Designing a minibinder for a Lichenicoccus roseus monooxygenase

The target is an antibiotic biosynthesis monooxygenase from Lichenicoccus roseus. Its site is a helical surface, which an 89-residue minibinder covers mainly with beta strands.

Target sequence: MLEVAVEHKAEFLEMCRLDSVGSTTSEPGCRQFDLLTSDEAPDEVVLFEVYDDKSAFDHHLTTPHYKTFAAAVERLGVKERRVRFLNRHNL

Starting binder: GLPFYEKYELKVYNITNPELDEKYKKEMLEIAIKVLEEALKNGIKKSKIIIKYKGKEIKVGFEKYKSGMAFAIQDPDGNEFLFFFRPKQ

Predicted structure:
């Protein structure tokens, strides 16, 4: 879960969309990359990402689209409030 | 119909190798614009395709949102181009 000031949310979502399109286009190990928001918490953005394994996730961290996203997180003052690594049991 | 740039403004978010030849960068942008124009003409909101360009296979992915169009273009040498086209108000 990421927290972004409302005045930066539109630009931040653009950066999230680019990361999603880059990941799903060029990373064979990226299965899913969803961008979620909540009306009850307008400053929150949730990225739901699914990778084949840890190696696929580690590869994602080396990509140009991830590095562009990471730079935007810093520039826009986005806060990583909660990060969870989950195992999916319904595949 | 109206030229593309009368309806959309371009924001270039990143190019993996900023020292790439400017002609080449423009060629990748023209590919994105052609893909976008065909997508808009045909009502396509999301696609992932491979285009042959000067003997190279260029991967192009895009998704249309209410706020604009996100593109990722990747060449076989690992260069990546991230474009976002916003509708003009």
């Amino acid at each position: 879960m990421l927290e972004v000031a409302v005045e930066h949310k539109a630009e931040f979502l653009e950066m999230c969309r680019l990361d999603s399109v880059g990941s799903t286009t060029s990373e064979p190990g990226c299965r899913q990359f969803d961008l979620l928001t909540s009306d009850e918490a307008p400053d929150e953005v949730v990225l739901f990402e699914v990778y084949d394994d840890k190696s696929a996730f580690d590869h994602h961290l080396t990509t140009p689209h991830y590095k562009t996203f990471a730079a935007a997180v810093e520039r826009l003052g986005v806060k990583e409030r909660r990060v969870r690594f989950l195992n999916r049991h319904n595949l | 119909g109206l030229p593309f740039y009368e309806k959309y403004e371009l924001k270039v978010y990143n190019i993996t190798n900023p020292e790439l030849d400017e002609k080449y960068k423009k060629e990748m942008l023209e590919i994105a614009i052609k893909v976008l124009e065909e997508a808009l003409k045909n009502g396509i909101k999301k696609s992932k395709i491979i285009i042959k360009y000067k003997g190279k296979e260029i991967k192009v992915g895009f998704e249309k949102y209410k706020s604009g169009m996100a593109f990722a273009i990747q060449d076989p040498d690992g260069n990546e181009f991230l474009f976002f086209f916003r509708p003009k108000q």

At the start, the binder rests on target Leu18 and Val21 and makes polar contacts with target Glu14, Arg17, Thr24, His65 and Thr68. All structures and changes in binding described here come from computation, and none has been checked by experiment. Each mutant makes one substitution in the reference, the best binder so far, and is compared with it.

1. What happens on changing binder Gly61 to Trp? Prediction: The mutant is far inferior by the score. Gly61, on the third strand, only grazes target Val21 and Thr25, and with tryptophan no reliable complex is modelled. There is probably too little room for the side chain.

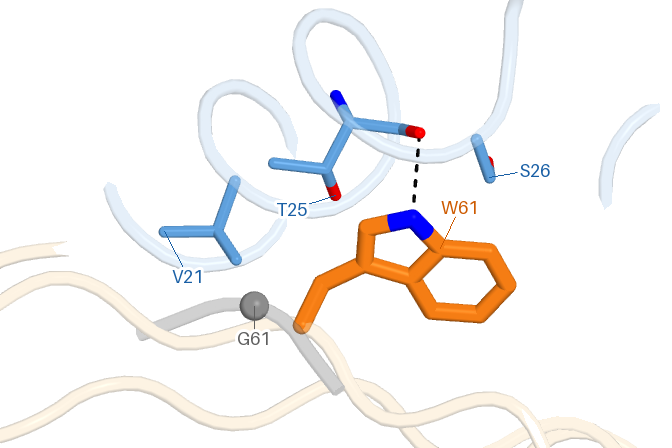
Gly61 to Trp, with the old residue gray, the new one orange, and target Val21, Thr25 and Ser26 blue. The close-ups each come from a single predicted structure, whose polar contacts are dashed; the text goes by what most predictions agree on, which may be fewer bonds.

2. How does binder Leu82 to Tyr fare? Prediction: It is expected to reduce affinity greatly. The fifth-strand leucine nestles against target Leu18, His65 and Thr68, whereas the mutant cannot be placed with confidence. A longer, rigid side chain with a polar tip may fit this spot poorly.

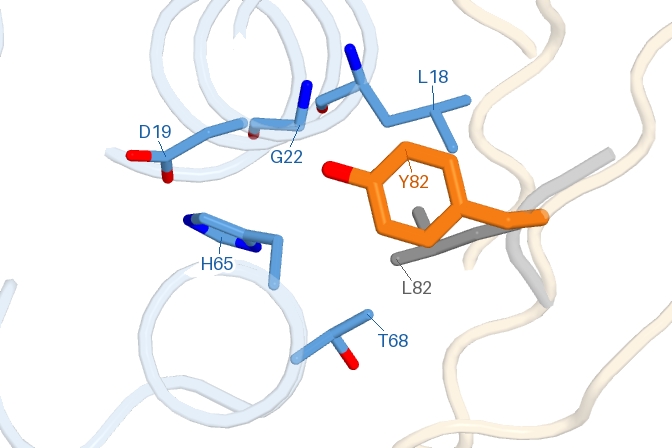
Leu82 to Tyr, laid onto the earlier pose, with target Leu18, Asp19, Gly22, His65 and Thr68.

3. What about binder Phe84 to Tyr? Prediction: This mutant is superior by the score and becomes the reference. The ring, on the fifth strand, keeps its contacts with target Glu14 and Leu18 and adds packing and a hydrogen bond to target Arg17, plausibly through the new hydroxyl. Binder Ala70 also gains contact with target Leu18 and Val21, and binder Arg86 with target Glu14.

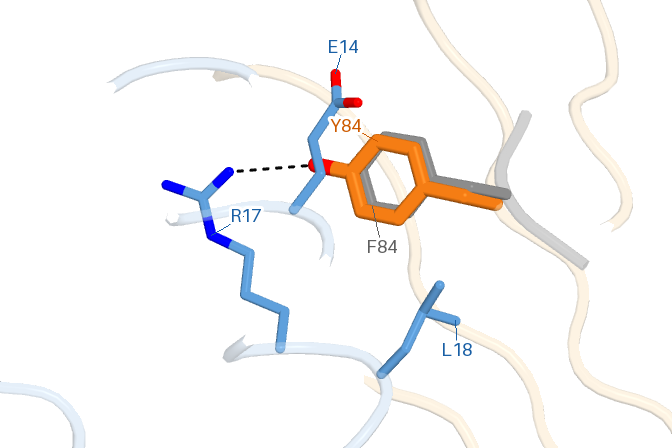
Phe84 to Tyr, with target Glu14, Arg17 and Leu18.

4. What is the effect of binder Gly61 to Ala? Prediction: The substitution is predicted to be deleterious. Alanine presses on target Thr25, which glycine only brushes, but binder Ala70 loses target Val21. Even a methyl group may hold the sheet away from the helix.

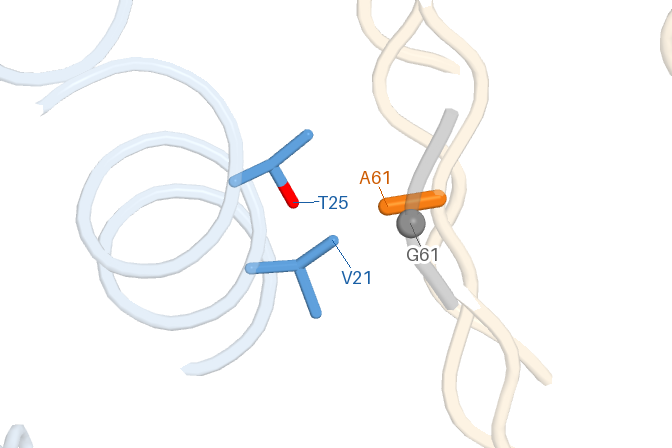
Gly61 to Ala, with target Val21 and Thr25.

5. How does binder Arg86 to Gln compare? Prediction: It is predicted to be neutral, so arginine stays. The fifth-strand salt bridge to target Glu14 gives way to a faint contact. Binder Lys11 forms its own salt bridge with that glutamate, which may compensate.

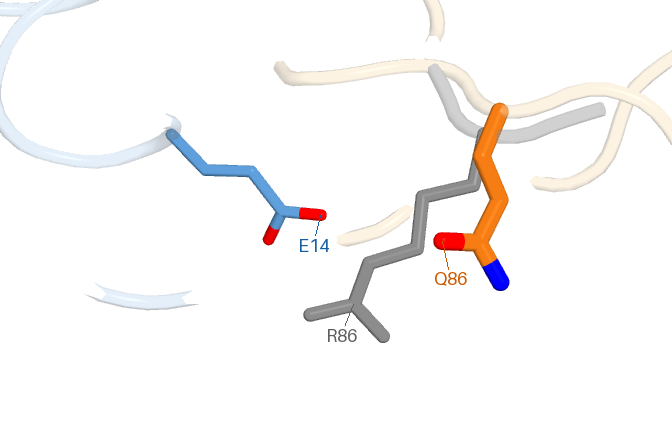
Arg86 to Gln, beside target Glu14.

6. What follows from binder Lys48 to Val? Prediction: Affinity is expected to stay about the same, and the reference is kept. On the second strand, valine still meets target Thr25 but lacks lysine's hydrogen bond to the backbone of target Thr24. Binder Val12 gains target Leu18, while binder Tyr13 and Leu82 lose it and Tyr13 also leaves target Met15. These shifts seem to have little net cost.

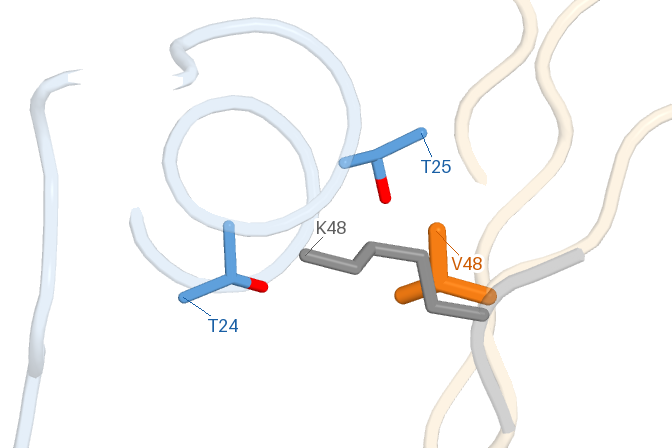
Lys48 to Val, with target Thr24 and Thr25.

7. What about binder Gly61 to Leu? Prediction: A large reduction in affinity is expected. Where glycine lies lightly against target Val21 and Thr25, leucine leaves no dependable binding arrangement. Together with tryptophan and alanine, this suggests a gap too narrow for a side chain.

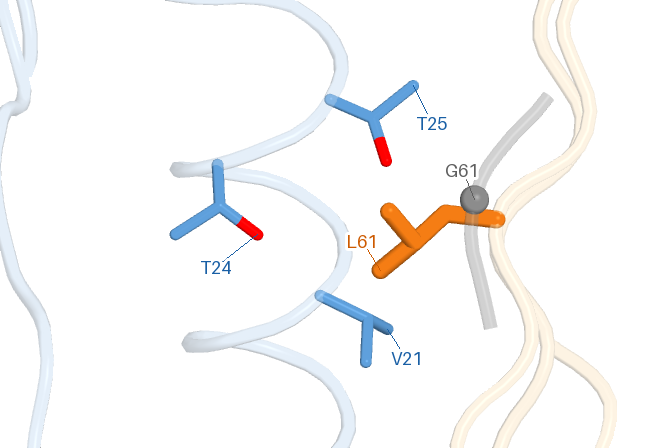
Gly61 to Leu, with target Val21, Thr24 and Thr25.

8. How does binder Lys59 to Leu fare? Prediction: The mutant is about level by the score and is not carried forward. The third-strand lysine hardly reaches target Thr25 and Ser26, while leucine settles against Ser26. A hydrocarbon touching a small polar residue probably offers little.

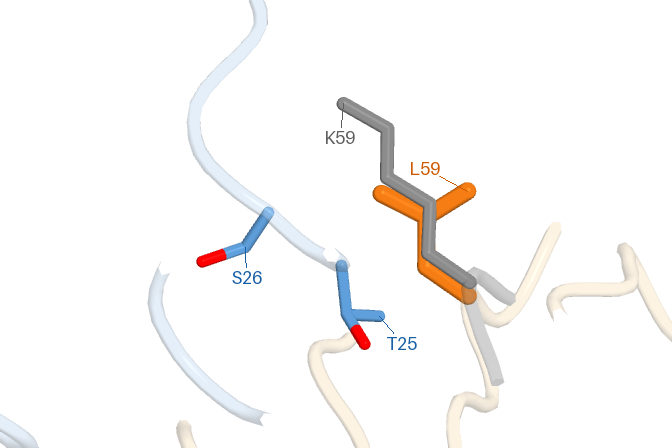
Lys59 to Leu, with target Thr25 and Ser26.

9. What happens on changing binder Glu80 to Gly? Prediction: This is expected to reduce affinity. The fifth-strand glutamate lies against target Pro64 and His65 and hydrogen-bonds to both the backbone and side chain of that histidine. Glycine keeps no lasting contact, so a polar anchor appears to be lost.

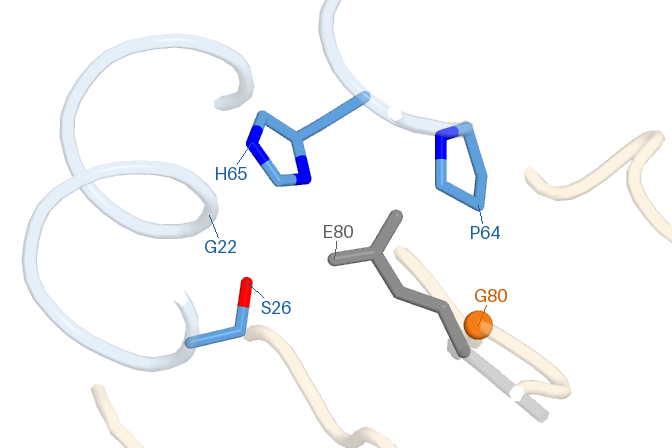
Glu80 to Gly, with target Gly22, Ser26, Pro64 and His65.

10. What is the effect of binder Ala72 to Phe? Prediction: It is expected to enhance affinity, and the mutant becomes the reference. From the fourth strand, alanine reaches only target Val21, whereas phenylalanine also covers target Gly22, Thr25, Ser26 and His65. The ring probably fills a hollow beside the target glycine. Binder Tyr13 gains packing against target Glu14, while binder Ala70 and Gln74 lose target Val21 and Ser26, respectively.

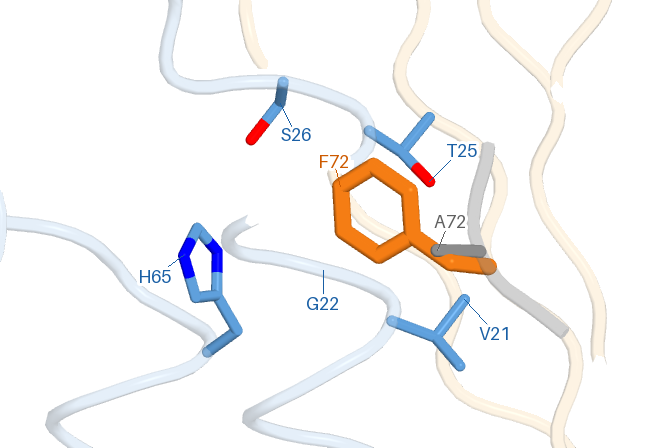
Ala72 to Phe, with target Val21, Gly22, Thr25, Ser26 and His65.

11. How does binder Phe71 to Tyr compare? Prediction: It is predicted to be strongly deleterious. The fourth-strand phenylalanine only skims target Leu18, and tyrosine makes no persistent contact. The binder shifts on the target, and its Arg86 loses packing against target Glu14. The hydroxyl may disturb the binder's own packing and affect the interface indirectly.

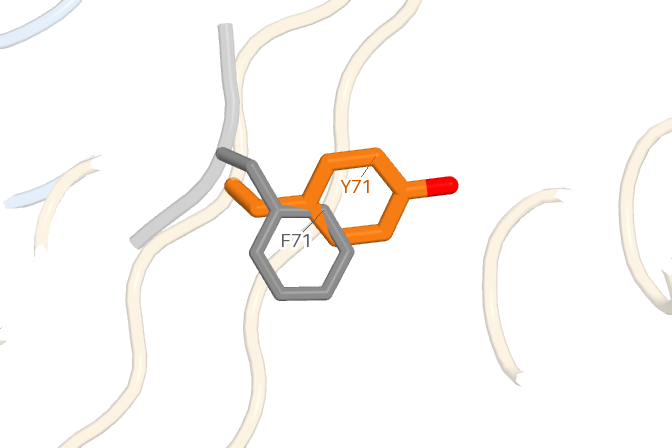
Phe71 to Tyr, with no target residue close enough to draw.

12. What follows from binder Leu40 to Glu? Prediction: The substitution is predicted to be beneficial and joins the reference. The position lies in the binder's first helix, where neither side chain makes steady contact with the target. The contacts do not explain the gain.

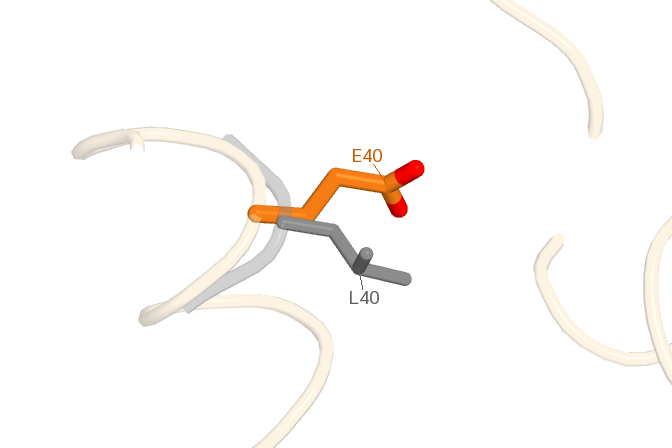
Leu40 to Glu, with no target residue near enough to show.

13. What about binder Glu80 to Lys? Prediction: By the score, this mutant is far inferior. Lysine still touches target Pro64 but loses the packing and hydrogen bonds to target His65, probably because it cannot accept hydrogen bonds as a carboxylate does. Binder Tyr13 also loses packing against target Glu11 and Glu14, as does binder Asn14 against target Thr68.

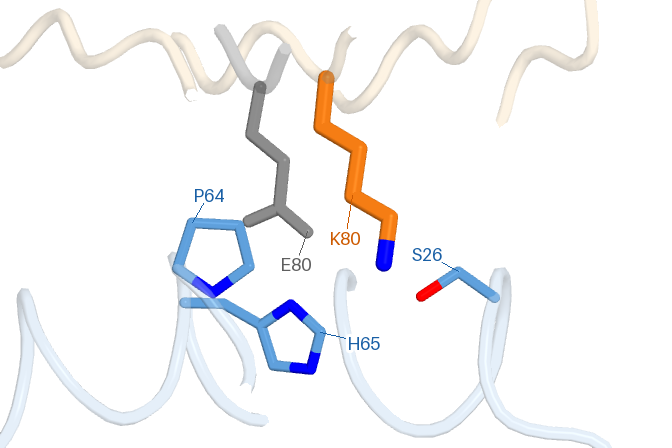
Glu80 to Lys, with target Ser26, Pro64 and His65.

14. How does binder Lys48 to Leu fare? Prediction: Reduced affinity is expected. Leucine keeps contact with target Thr25 and gives up the hydrogen bond to target Thr24. Valine loses the same bond without penalty in an earlier reference, so that loss alone does not explain the result.

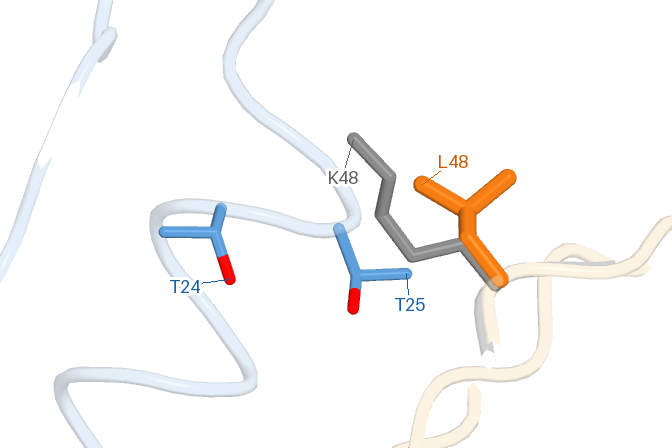
Lys48 to Leu, with target Thr24 and Thr25.

15. What is the effect of binder Leu82 to Ser? Prediction: The change is predicted to be highly deleterious. No trustworthy complex is modelled, and serine is probably too small and polar to replace leucine against target Leu18, His65 and Thr68. Given the tyrosine result, both size and hydrophobicity seem to matter.

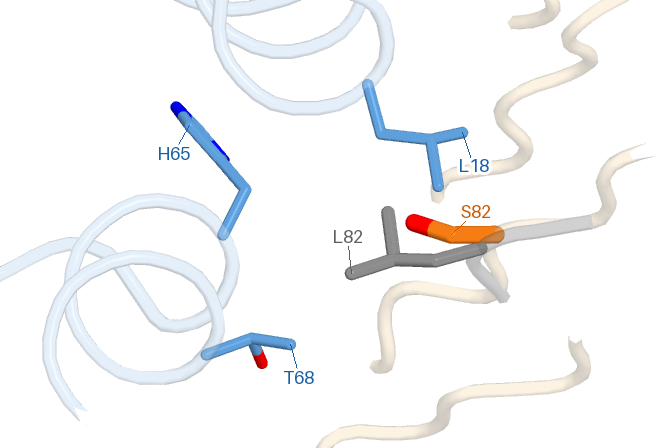
Leu82 to Ser, laid onto the earlier pose, with target Leu18, His65 and Thr68.

16. What happens on changing binder Phe72 to Val? Prediction: The mutant is inferior by the score. Valine retains target Val21 and Gly22 but loses target Thr25, Ser26 and His65. It appears too short to span the surface that the ring covers.

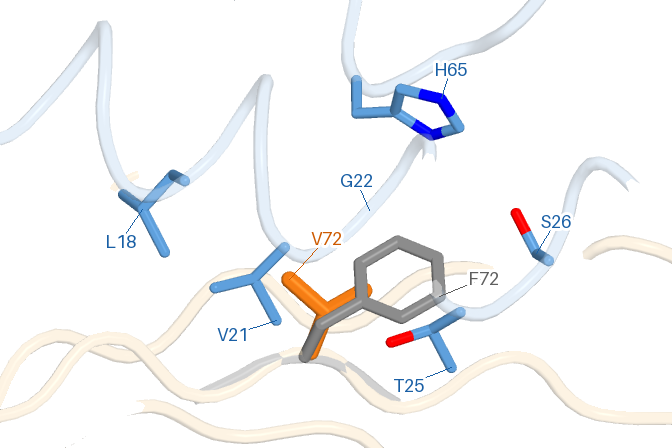
Phe72 to Val, with target Leu18, Val21, Gly22, Thr25, Ser26 and His65.

17. How does binder Ser67 to Pro compare? Prediction: It is expected to reduce affinity. This loop serine hydrogen-bonds to target Arg17, which proline scarcely reaches. The missing hydroxyl is a likely cause, though proline may also constrain the loop.

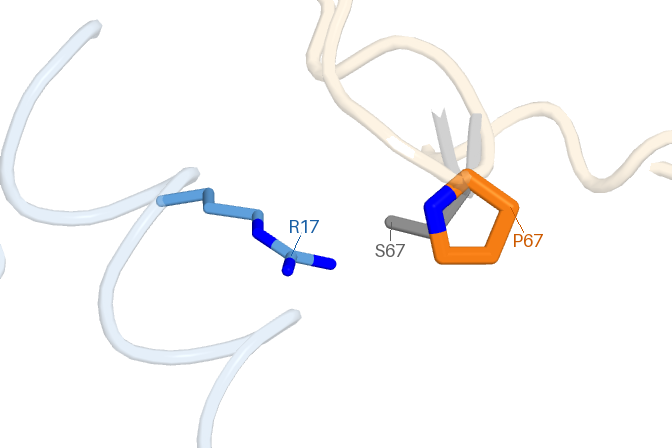
Ser67 to Pro, beside target Arg17.

18. What follows from binder Phe72 to Ile? Prediction: This substitution is predicted to be strongly deleterious. Isoleucine keeps target Val21, Gly22 and Thr25 but misses target Ser26 and His65. Binder Ala70 regains target Val21, while binder Tyr13 loses target Glu11 and binder Leu82 loses target Leu18. Isoleucine reaches further than valine yet fares worse, so its branched bulk may unsettle packing elsewhere.

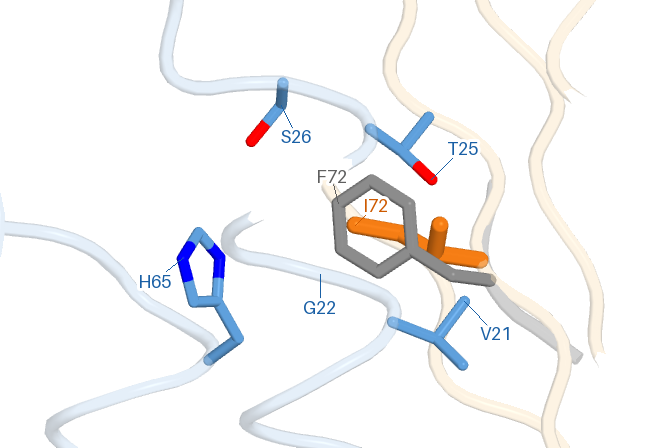
Phe72 to Ile, with target Val21, Gly22, Thr25, Ser26 and His65.

The best design overall is mutant 12, which combines Phe84 to Tyr, Ala72 to Phe and Leu40 to Glu. It is far superior to the starting binder by the score, and its interface is modelled with confidence.

Final binder: GLPFYEKYELKVYNITNPELDEKYKKEMLEIAIKVLEEAEKNGIKKSKIIIKYKGKEIKVGFEKYKSGMAFFIQDPDGNEFLFYFRPKQ

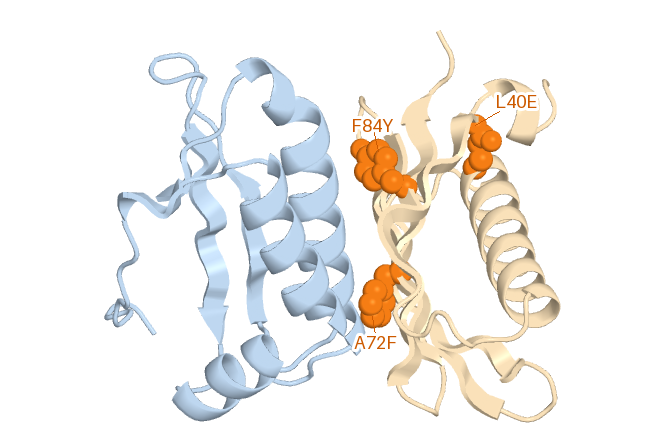
The final complex, with the target pale blue, the binder pale orange, and side chains that differ from the start as orange spheres.

The predictions favor a binder whose sheet fits closely over the target's helices. At the center, they favor a flat aromatic ring at binder position 72, reaching from target Val21 to His65, a leucine at 82 against target Leu18, His65 and Thr68, and a glycine at 61, where space seems tight. Around these they favor hydrogen-bonding partners: binder Tyr84 and Ser67 for target Arg17, and binder Glu80 for target His65. Binder Tyr13 and Asn14 also hydrogen-bond to target Glu14 and Thr68, respectively, though no mutant tests them. Away from the interface, binder Glu40 is preferred to leucine for reasons that remain unclear.

The binder is predicted to tolerate glutamine at 86, leucine at 59 and valine at 48, without gain. The predictions argue against adding a side chain at 61, and against tyrosine or serine at 82, valine or isoleucine at 72, glycine or lysine at 80, proline at 67, leucine at 48 and tyrosine at 71.